# Side-chain replacements in a minibinder for a Xanthomonadaceae transcriptional regulator

The target was a transcriptional regulator from Xanthomonadaceae, possibly a single domain of it.

Target sequence: MSAISRAIDKFPGGQAALARELNVRPQAVSQWLARVKDPQGKRGRPIPPRLALLIESLTGVSRHDLRPDIFGEASAATGQAV

Starting binder sequence: MDELEAIIREAFRGPLRRNPPIRRDPEFRARMRRAYRESQRRYRRALAAGDPAAAQRIEDRYLDLVEKFLFGDD

Modelled complex:
Amino acid sequence: MSAISRAIDKFPGGQAALARELNVRPQAVSQWLARVKDPQGKRGRPIPPRLALLIESLTGVSRHDLRPDIFGEASAATGQAV
Amino acid sequence: MDELEAIIREAFRGPLRRNPPIRRDPEFRARMRRAYRESQRRYRRALAAGDPAAAQRIEDRYLDLVEKFLFGDD
């Protein structure tokens, strides 16, 4: 299950409620779901980096899972450096 | 000549797209991982110095740089 799908599942009221909280149209969330299924294609839209942080704050789904290309993949070793 | 900006600029070198793909290429991923680690290091250092406002500015700077290169210059 994709990170954006997990975020939707964790947010009360689902996709429509999440879109309202993020101040985006429900179609924006549908576009994020579509891009995950076809990351190299022309369909959908990638999650904007700033919205990935807001989604993390709202749902607990990590920015590293939402946009690993921008924030890096979660790594136990690098996340523990002082 | 900020090192963080240089790393991000190099990661985004090449043709830009209006609807960019989620990049899988290892070189891009490695550069972005390095850039974010540096941003996080600066962030943690600011918090350790008792300056959460500076830490927030560091996070905002990373997002500003990434969005600049994703969406192009203003």

Every structure and outcome described here was computed by prediction, and binding was never measured.

## Tyr62Ile

Tyr62Ile, in helix 3 of the binder, was computed to be strongly unfavorable relative to its parent, the starting design. The tyrosine had packed against target Phe71 and hydrogen-bonded to the backbone of target Ile70. With isoleucine, the candidate could not be placed reliably on the target. A shorter, branched side chain probably could not fill the space of the ring, and it also lacked the hydroxyl.

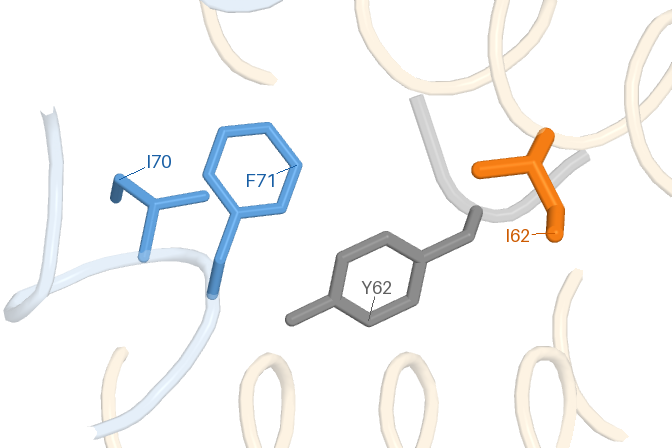
Tyr62Ile near target Ile70 and Phe71, with the old side chain in gray, the new one in orange and target residues in blue. These views use one predicted model apiece and draw its polar contacts as dashes; the text follows the consensus of the predictions, so the two can differ.

## Ile22Gln/Glu67Asp

The Ile22Gln/Glu67Asp candidate was computed to be unfavorable. Ile22, in the binder's loop, had nestled among target Arg35, Pro39, Pro46 and Arg67, with its backbone hydrogen-bonded to target Pro39 and Gln40. Glutamine kept only the packing against Arg35, and neighboring binder residues Asn19 and Pro20 also lost hydrogen bonds. In helix 3, Asp67 retained the salt bridge to target Arg50 but not the packing. A polar amide may have anchored the loop poorly, although either replacement could have contributed.

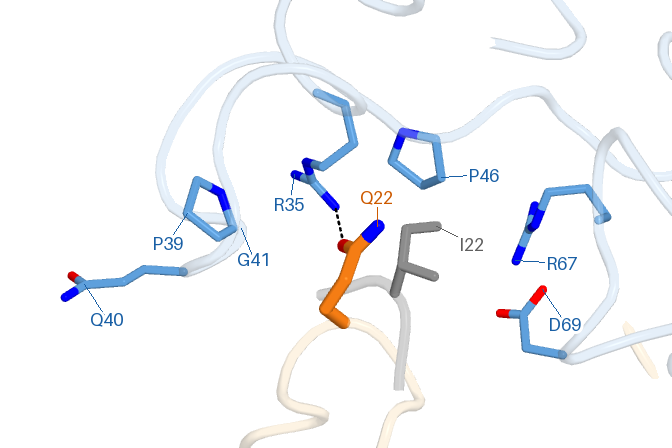
Ile22Gln among target residues including Arg35, Pro39, Gln40, Pro46 and Arg67.

## Arg17Tyr/Val66Ile

Together, Arg17Tyr and Val66Ile were computed to be unfavorable. Loop position 17 had no lasting contact with the target as either residue, and Ile66 in helix 3 rested against target Ile70 just as valine had. Elsewhere, binder Arg24 gained contact with target Pro39, while binder Glu59 left target Leu53. These small shifts did not clearly explain the result.

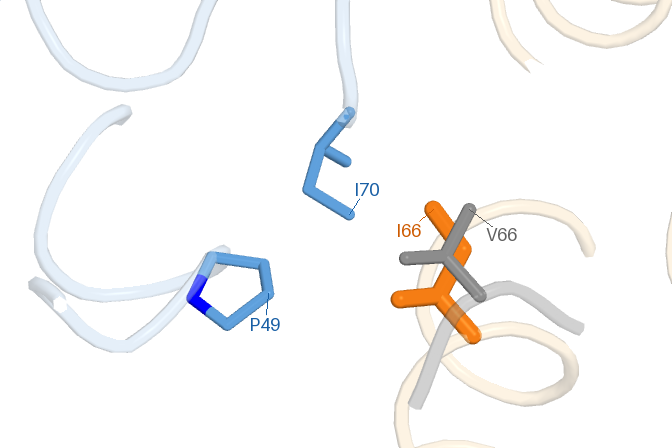
Val66Ile beside target Pro49 and Ile70.

## Asn19Ala/Val66Leu

An unfavorable effect was computed for Asn19Ala/Val66Leu. The loop asparagine had hydrogen-bonded to target Arg35 and the backbone of target Gly44, whereas alanine made no stable contact. Leu66 reached target Pro49 as well as Ile70, but binder Pro20 and Tyr62 lost their hydrogen bonds, and binder Glu59 lost its salt bridge to target Arg63. Removing the amide may have loosened the loop, or the larger leucine may have displaced helix 3.

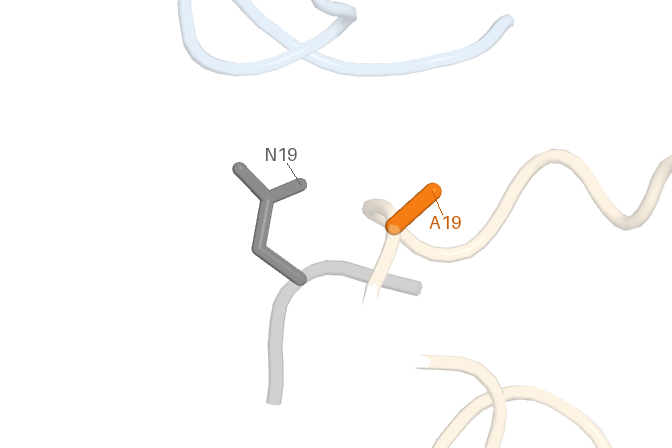
Asn19Ala, with the parent binder overlaid on the candidate's pose and no target residue near enough to be drawn.

## Tyr62Asn/Glu67Tyr

Tyr62Asn/Glu67Tyr was computed to be highly unfavorable, and no dependable complex emerged. Both replacements lay in helix 3. One removed the ring that had met target Phe71, and the other put a bulky neutral group where a carboxylate had paired with target Arg50. The loss of the ring echoed Tyr62Ile and might have been enough alone, so the candidate revealed little about tyrosine at 67.

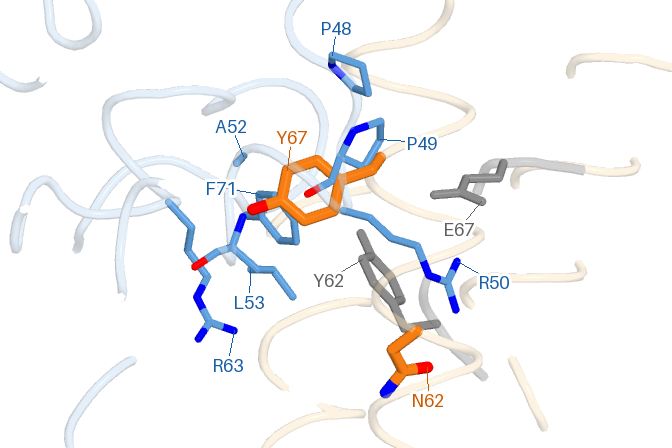
Tyr62Asn/Glu67Tyr overlaid on the parent's pose, near target Pro49, Arg50, Leu53, Arg63 and Phe71.

## Leu63Glu/Asp64Glu

The adjacent helix 3 replacements Leu63Glu/Asp64Glu were computed to be strongly unfavorable, leaving the binder's position uncertain. Leu63 had sat among target Pro49, Arg50, Leu53 and Phe71, and Asp64 had formed a salt bridge with Arg50. Glutamate at 64 preserved the charge, but at 63 it brought a carboxylate into largely nonpolar surroundings. The cost of burying that charge seemed the likelier cause, though neither change was tested alone.

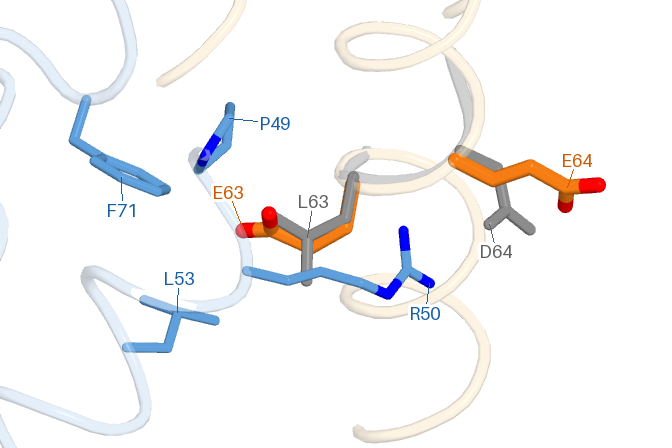
Leu63Glu/Asp64Glu overlaid on the parent's pose, beside target Pro49, Arg50, Leu53 and Phe71.

## Asn19Gly/Glu67Ile

For Asn19Gly/Glu67Ile, the computed effect was large and unfavorable, with no trustworthy binding arrangement. Glycine removed the amide that had engaged target Arg35 and Gly44, and probably made the loop more flexible. Isoleucine in helix 3 could not reproduce the salt bridge to target Arg50. The candidate thus gave up polar attachments at separate parts of the interface.

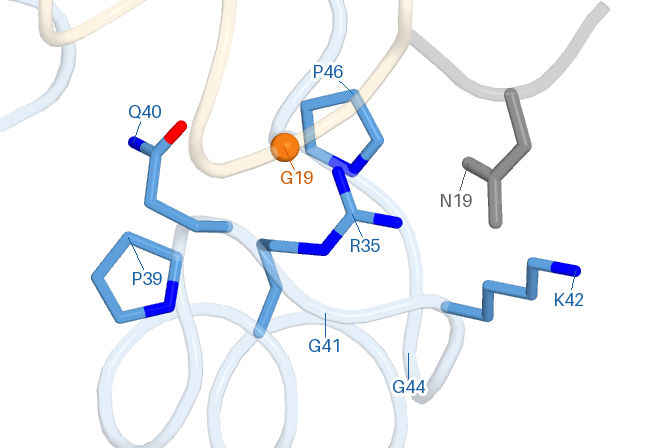
Asn19Gly overlaid on the parent's pose, near target residues including Arg35, Lys42, Gly44 and Pro46.

## Asn19Glu/Asp60Trp

Asn19Glu/Asp60Trp was computed to be unfavorable. Glu19 made no persistent target contact, and binder Pro20 lost its backbone hydrogen bond to target Arg35. Unlike asparagine, a carboxylate cannot donate a hydrogen bond, which may explain why the nearby positive charges did not suffice to hold it. In helix 3, Trp60 lay against target Arg50, which aspartate had only grazed. Binder Phe71 gained contact with target Pro48, while binder Glu59 parted from target Leu53. The added packing did not appear to offset the losses.

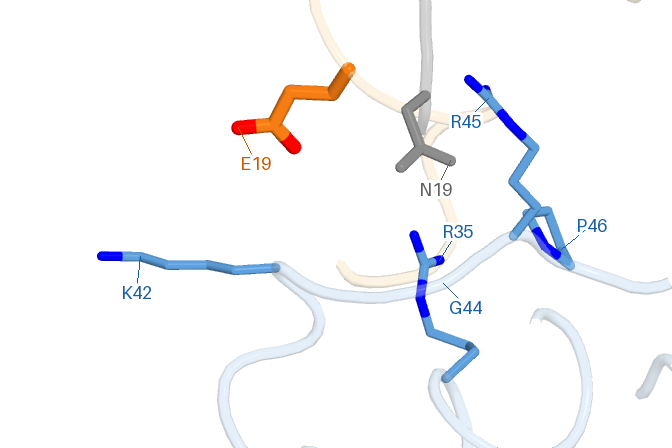
Asn19Glu near target Arg35, Lys42, Gly44, Arg45 and Pro46.

## Arg29Val

On its own, Arg29Val in helix 2 was computed to be unfavorable. The arginine had lain against target Asp69 and formed a salt bridge with target Glu73, and valine kept neither interaction. This acidic patch appeared to suit a long, positively charged side chain. The starting design remained the parent.

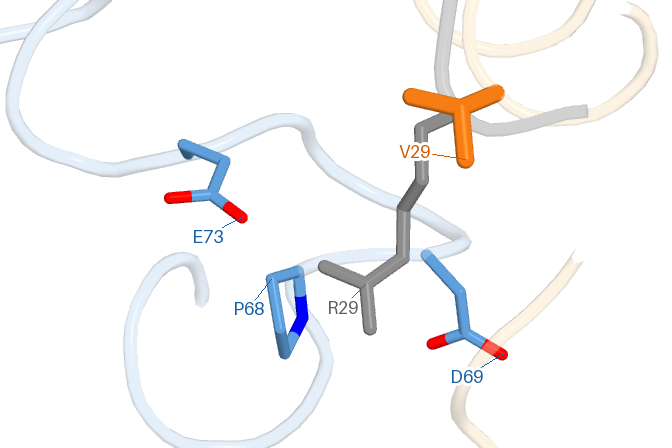
Arg29Val opposite target Pro68, Asp69 and Glu73.

## Arg24Gln/Tyr62Phe

Arg24Gln/Tyr62Phe was computed to be favorable and became the new parent. Loop position 24 stayed peripheral, with glutamine brushing target Pro39 and Gln40 where arginine had brushed Gln40. Phe62 gave up the hydrogen bond to target Ile70 but packed against both that residue and target Phe71. The backbone of binder Arg23 gained a hydrogen bond to target Asp69, and binder Phe71 settled against target Pro46 and Pro48.

Alongside the isoleucine and asparagine results, this suggested that the ring at 62 mattered more than its hydroxyl. The gain itself could not be assigned to either replacement.

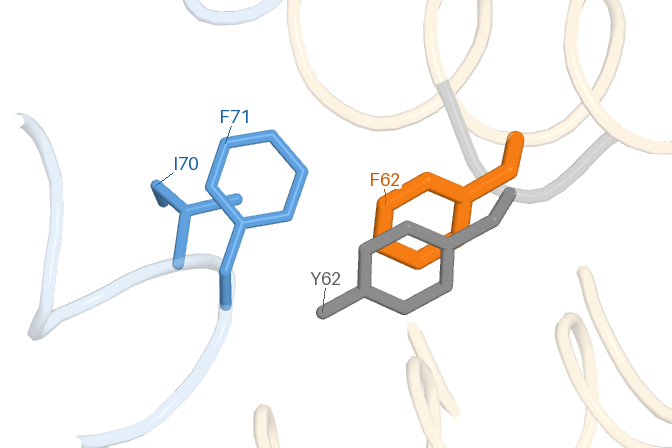
Tyr62Phe beside target Ile70 and Phe71.

## Arg23Ser/Glu67Asp

Against the new parent, Arg23Ser/Glu67Asp was computed to be markedly unfavorable. Ser23 still touched target Asp69, but the backbone hydrogen bond was gone. In this parent, Glu67 had packed against target Pro49 and hydrogen-bonded to the backbone of target Arg50; the shorter aspartate only skimmed Pro49. Binder Gln24 gained a hydrogen bond to the target Pro39 backbone, but binder Asn19 lost those to target Arg35, Lys42 and Gly44. Both a shifted loop and reduced reach from helix 3 were plausible causes.

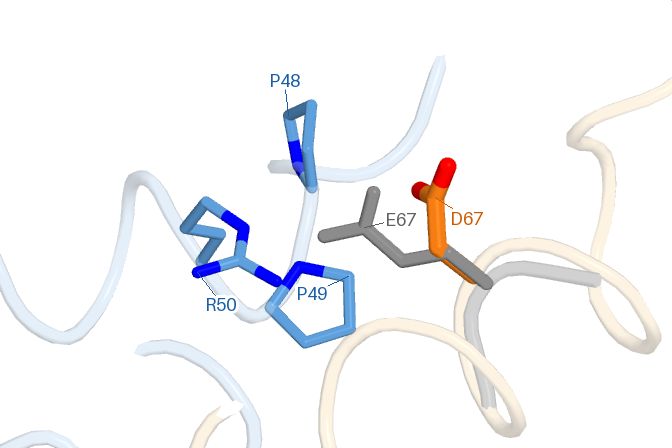
Glu67Asp beside target Pro48, Pro49 and Arg50.

## Val66Ala

The single replacement Val66Ala was computed to be strongly unfavorable. Valine had packed against target Ile70, whereas alanine made only glancing contact with it and target Pro49. Binder Asp60 picked up a backbone hydrogen bond to target Arg50, and binder Arg23 lost its bond to target Asp69. Trimming the side chain probably left a gap beneath helix 3. Since isoleucine and leucine had not helped in their paired candidates, valine remained the best-supported size.

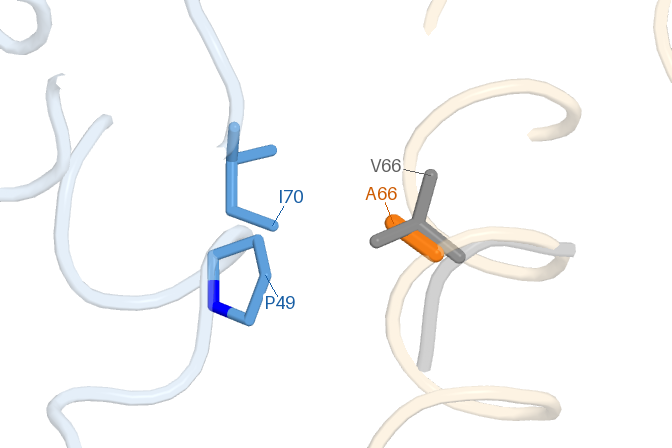
Val66Ala facing target Pro49 and Ile70.

## Gln56Glu

A large unfavorable effect was computed for Gln56Glu in helix 3. Neither side chain maintained contact with the target, yet binder Asn19 lost its hydrogen bonds to target Arg35 and Lys42, and binder Ile22 lost its backbone bond to target Gln40. The contacts did not explain how the added charge affected the distant loop.

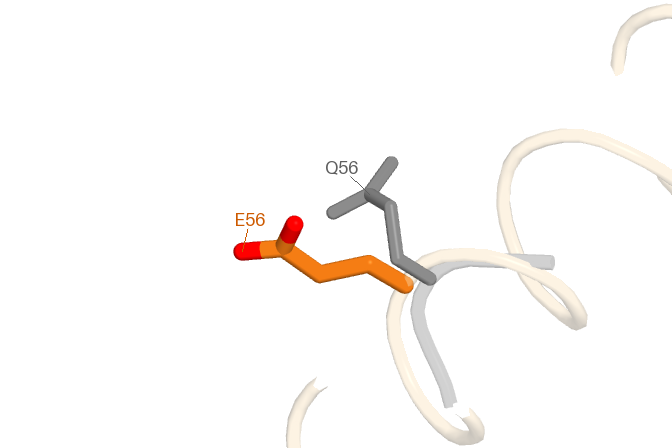
Gln56Glu, with no target residue close enough to appear.

## Gln40Glu/Leu70Glu

The Gln40Glu/Leu70Glu candidate was computed to be favorable and took over as the parent. In helix 2, glutamine had made no lasting target contact, whereas Glu40 hydrogen-bonded to target Thr78. In helix 3, Glu70 exchanged leucine's packing against target Pro49 for a salt bridge with target Arg67, despite coming close to the like-charged target Asp69.

Binder Val66 now covered Pro49, binder Ile22 reached target Val36, and the backbone of binder Asn19 bonded to target Arg35. The salt bridge may have outweighed the nearby repulsion, but its contribution was not isolated.

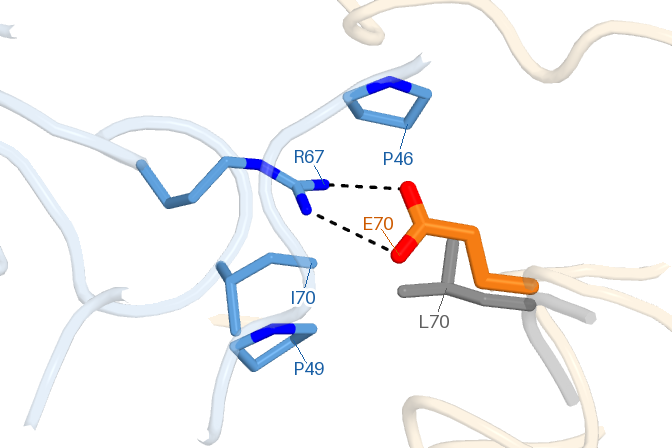
Leu70Glu among target Pro46, Pro49, Arg67 and Ile70.

## Ile22Leu/Glu67Asp

Ile22Leu/Glu67Asp was computed to be very unfavorable. Leucine kept the packing against target Arg35 and the backbone bond to target Pro39, but traded target Val36 and Asp69 for Pro39, Pro46 and Arg67, and lost the bond to target Gln40. Asp67 held neither target Pro49 nor Arg50. Further losses separated binder Glu40 from target Thr78, binder Phe71 from target Arg45, and the binder Asn19 backbone from target Arg35.

Every candidate carrying Glu67Asp had fallen behind its parent, which suggested a need for glutamate's length, although a loop replacement always accompanied it.

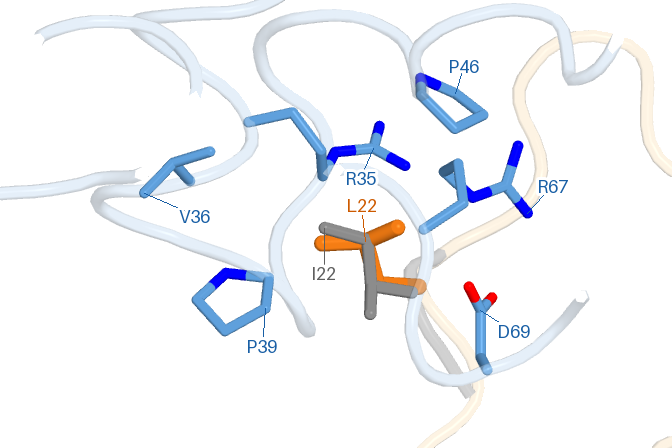
Ile22Leu among target Arg35, Val36, Pro39, Pro46, Arg67 and Asp69.

## Glu40Arg

Reversing the charge in helix 2 with Glu40Arg was computed to be favorable, and the replacement was kept. The hydrogen bond to target Thr78 gave way to packing against Val82, the target's terminal residue. The new arginine also approached target Arg63, which would ordinarily be repulsive, so the contacts explained the gain only partly. Its long side chain may have offered a better surface for the target's tail.

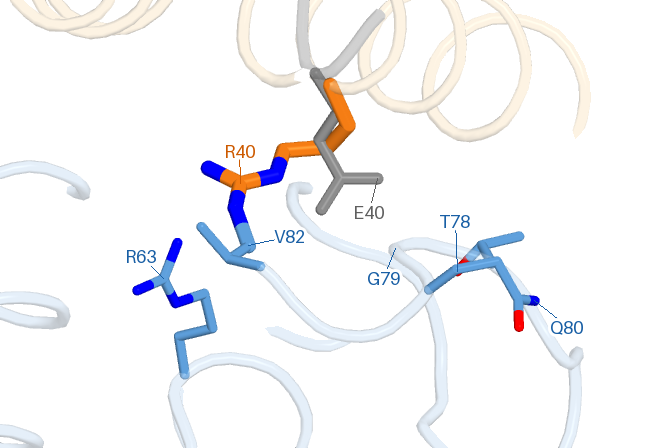
Glu40Arg near target Arg63, Thr78, Gly79, Gln80 and Val82.

## The resulting design

The best design overall carried Arg24Gln/Gln40Arg/Tyr62Phe/Leu70Glu. It was computed to be far more favorable than the starting design, with a confidently predicted interface.

Final binder sequence: MDELEAIIREAFRGPLRRNPPIRQDPEFRARMRRAYRESRRRYRRALAAGDPAAAQRIEDRFLDLVEKFEFGDD

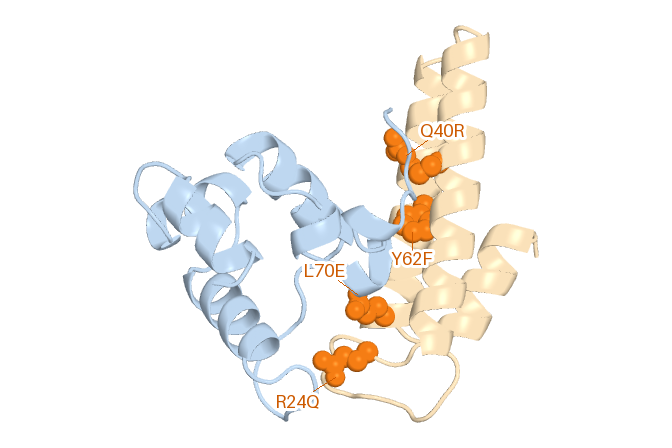
The final complex, with the target in pale blue, the binder in pale orange and side chains that differ from the start as orange spheres.

## What the predictions favored on this target

The predictions favored a nonpolar core on binder helix 3, facing target Pro49, Leu53, Ile70 and Phe71: an aromatic ring at 62, leucine at 63 and valine at 66. Around it, acidic binder residues 60, 64 and 67 met target Arg50, and Glu70 paired with target Arg67. The binder loop was best served by the amide of Asn19 and the branched side chain of Ile22, both engaging target Arg35 and the stretch following it, with Arg23 retained near target Asp69. On helix 2, the predictions favored arginine at 29 for the acidic patch, and arginine over glutamate at 40 beside the target's tail.

The clearest replacements to avoid, because they were tested alone, were Tyr62Ile, Val66Ala, Gln56Glu and Arg29Val. Paired candidates also argued, less directly, against placing a charge at 63, shortening or neutralizing Glu67, and replacing Asn19 or Ile22.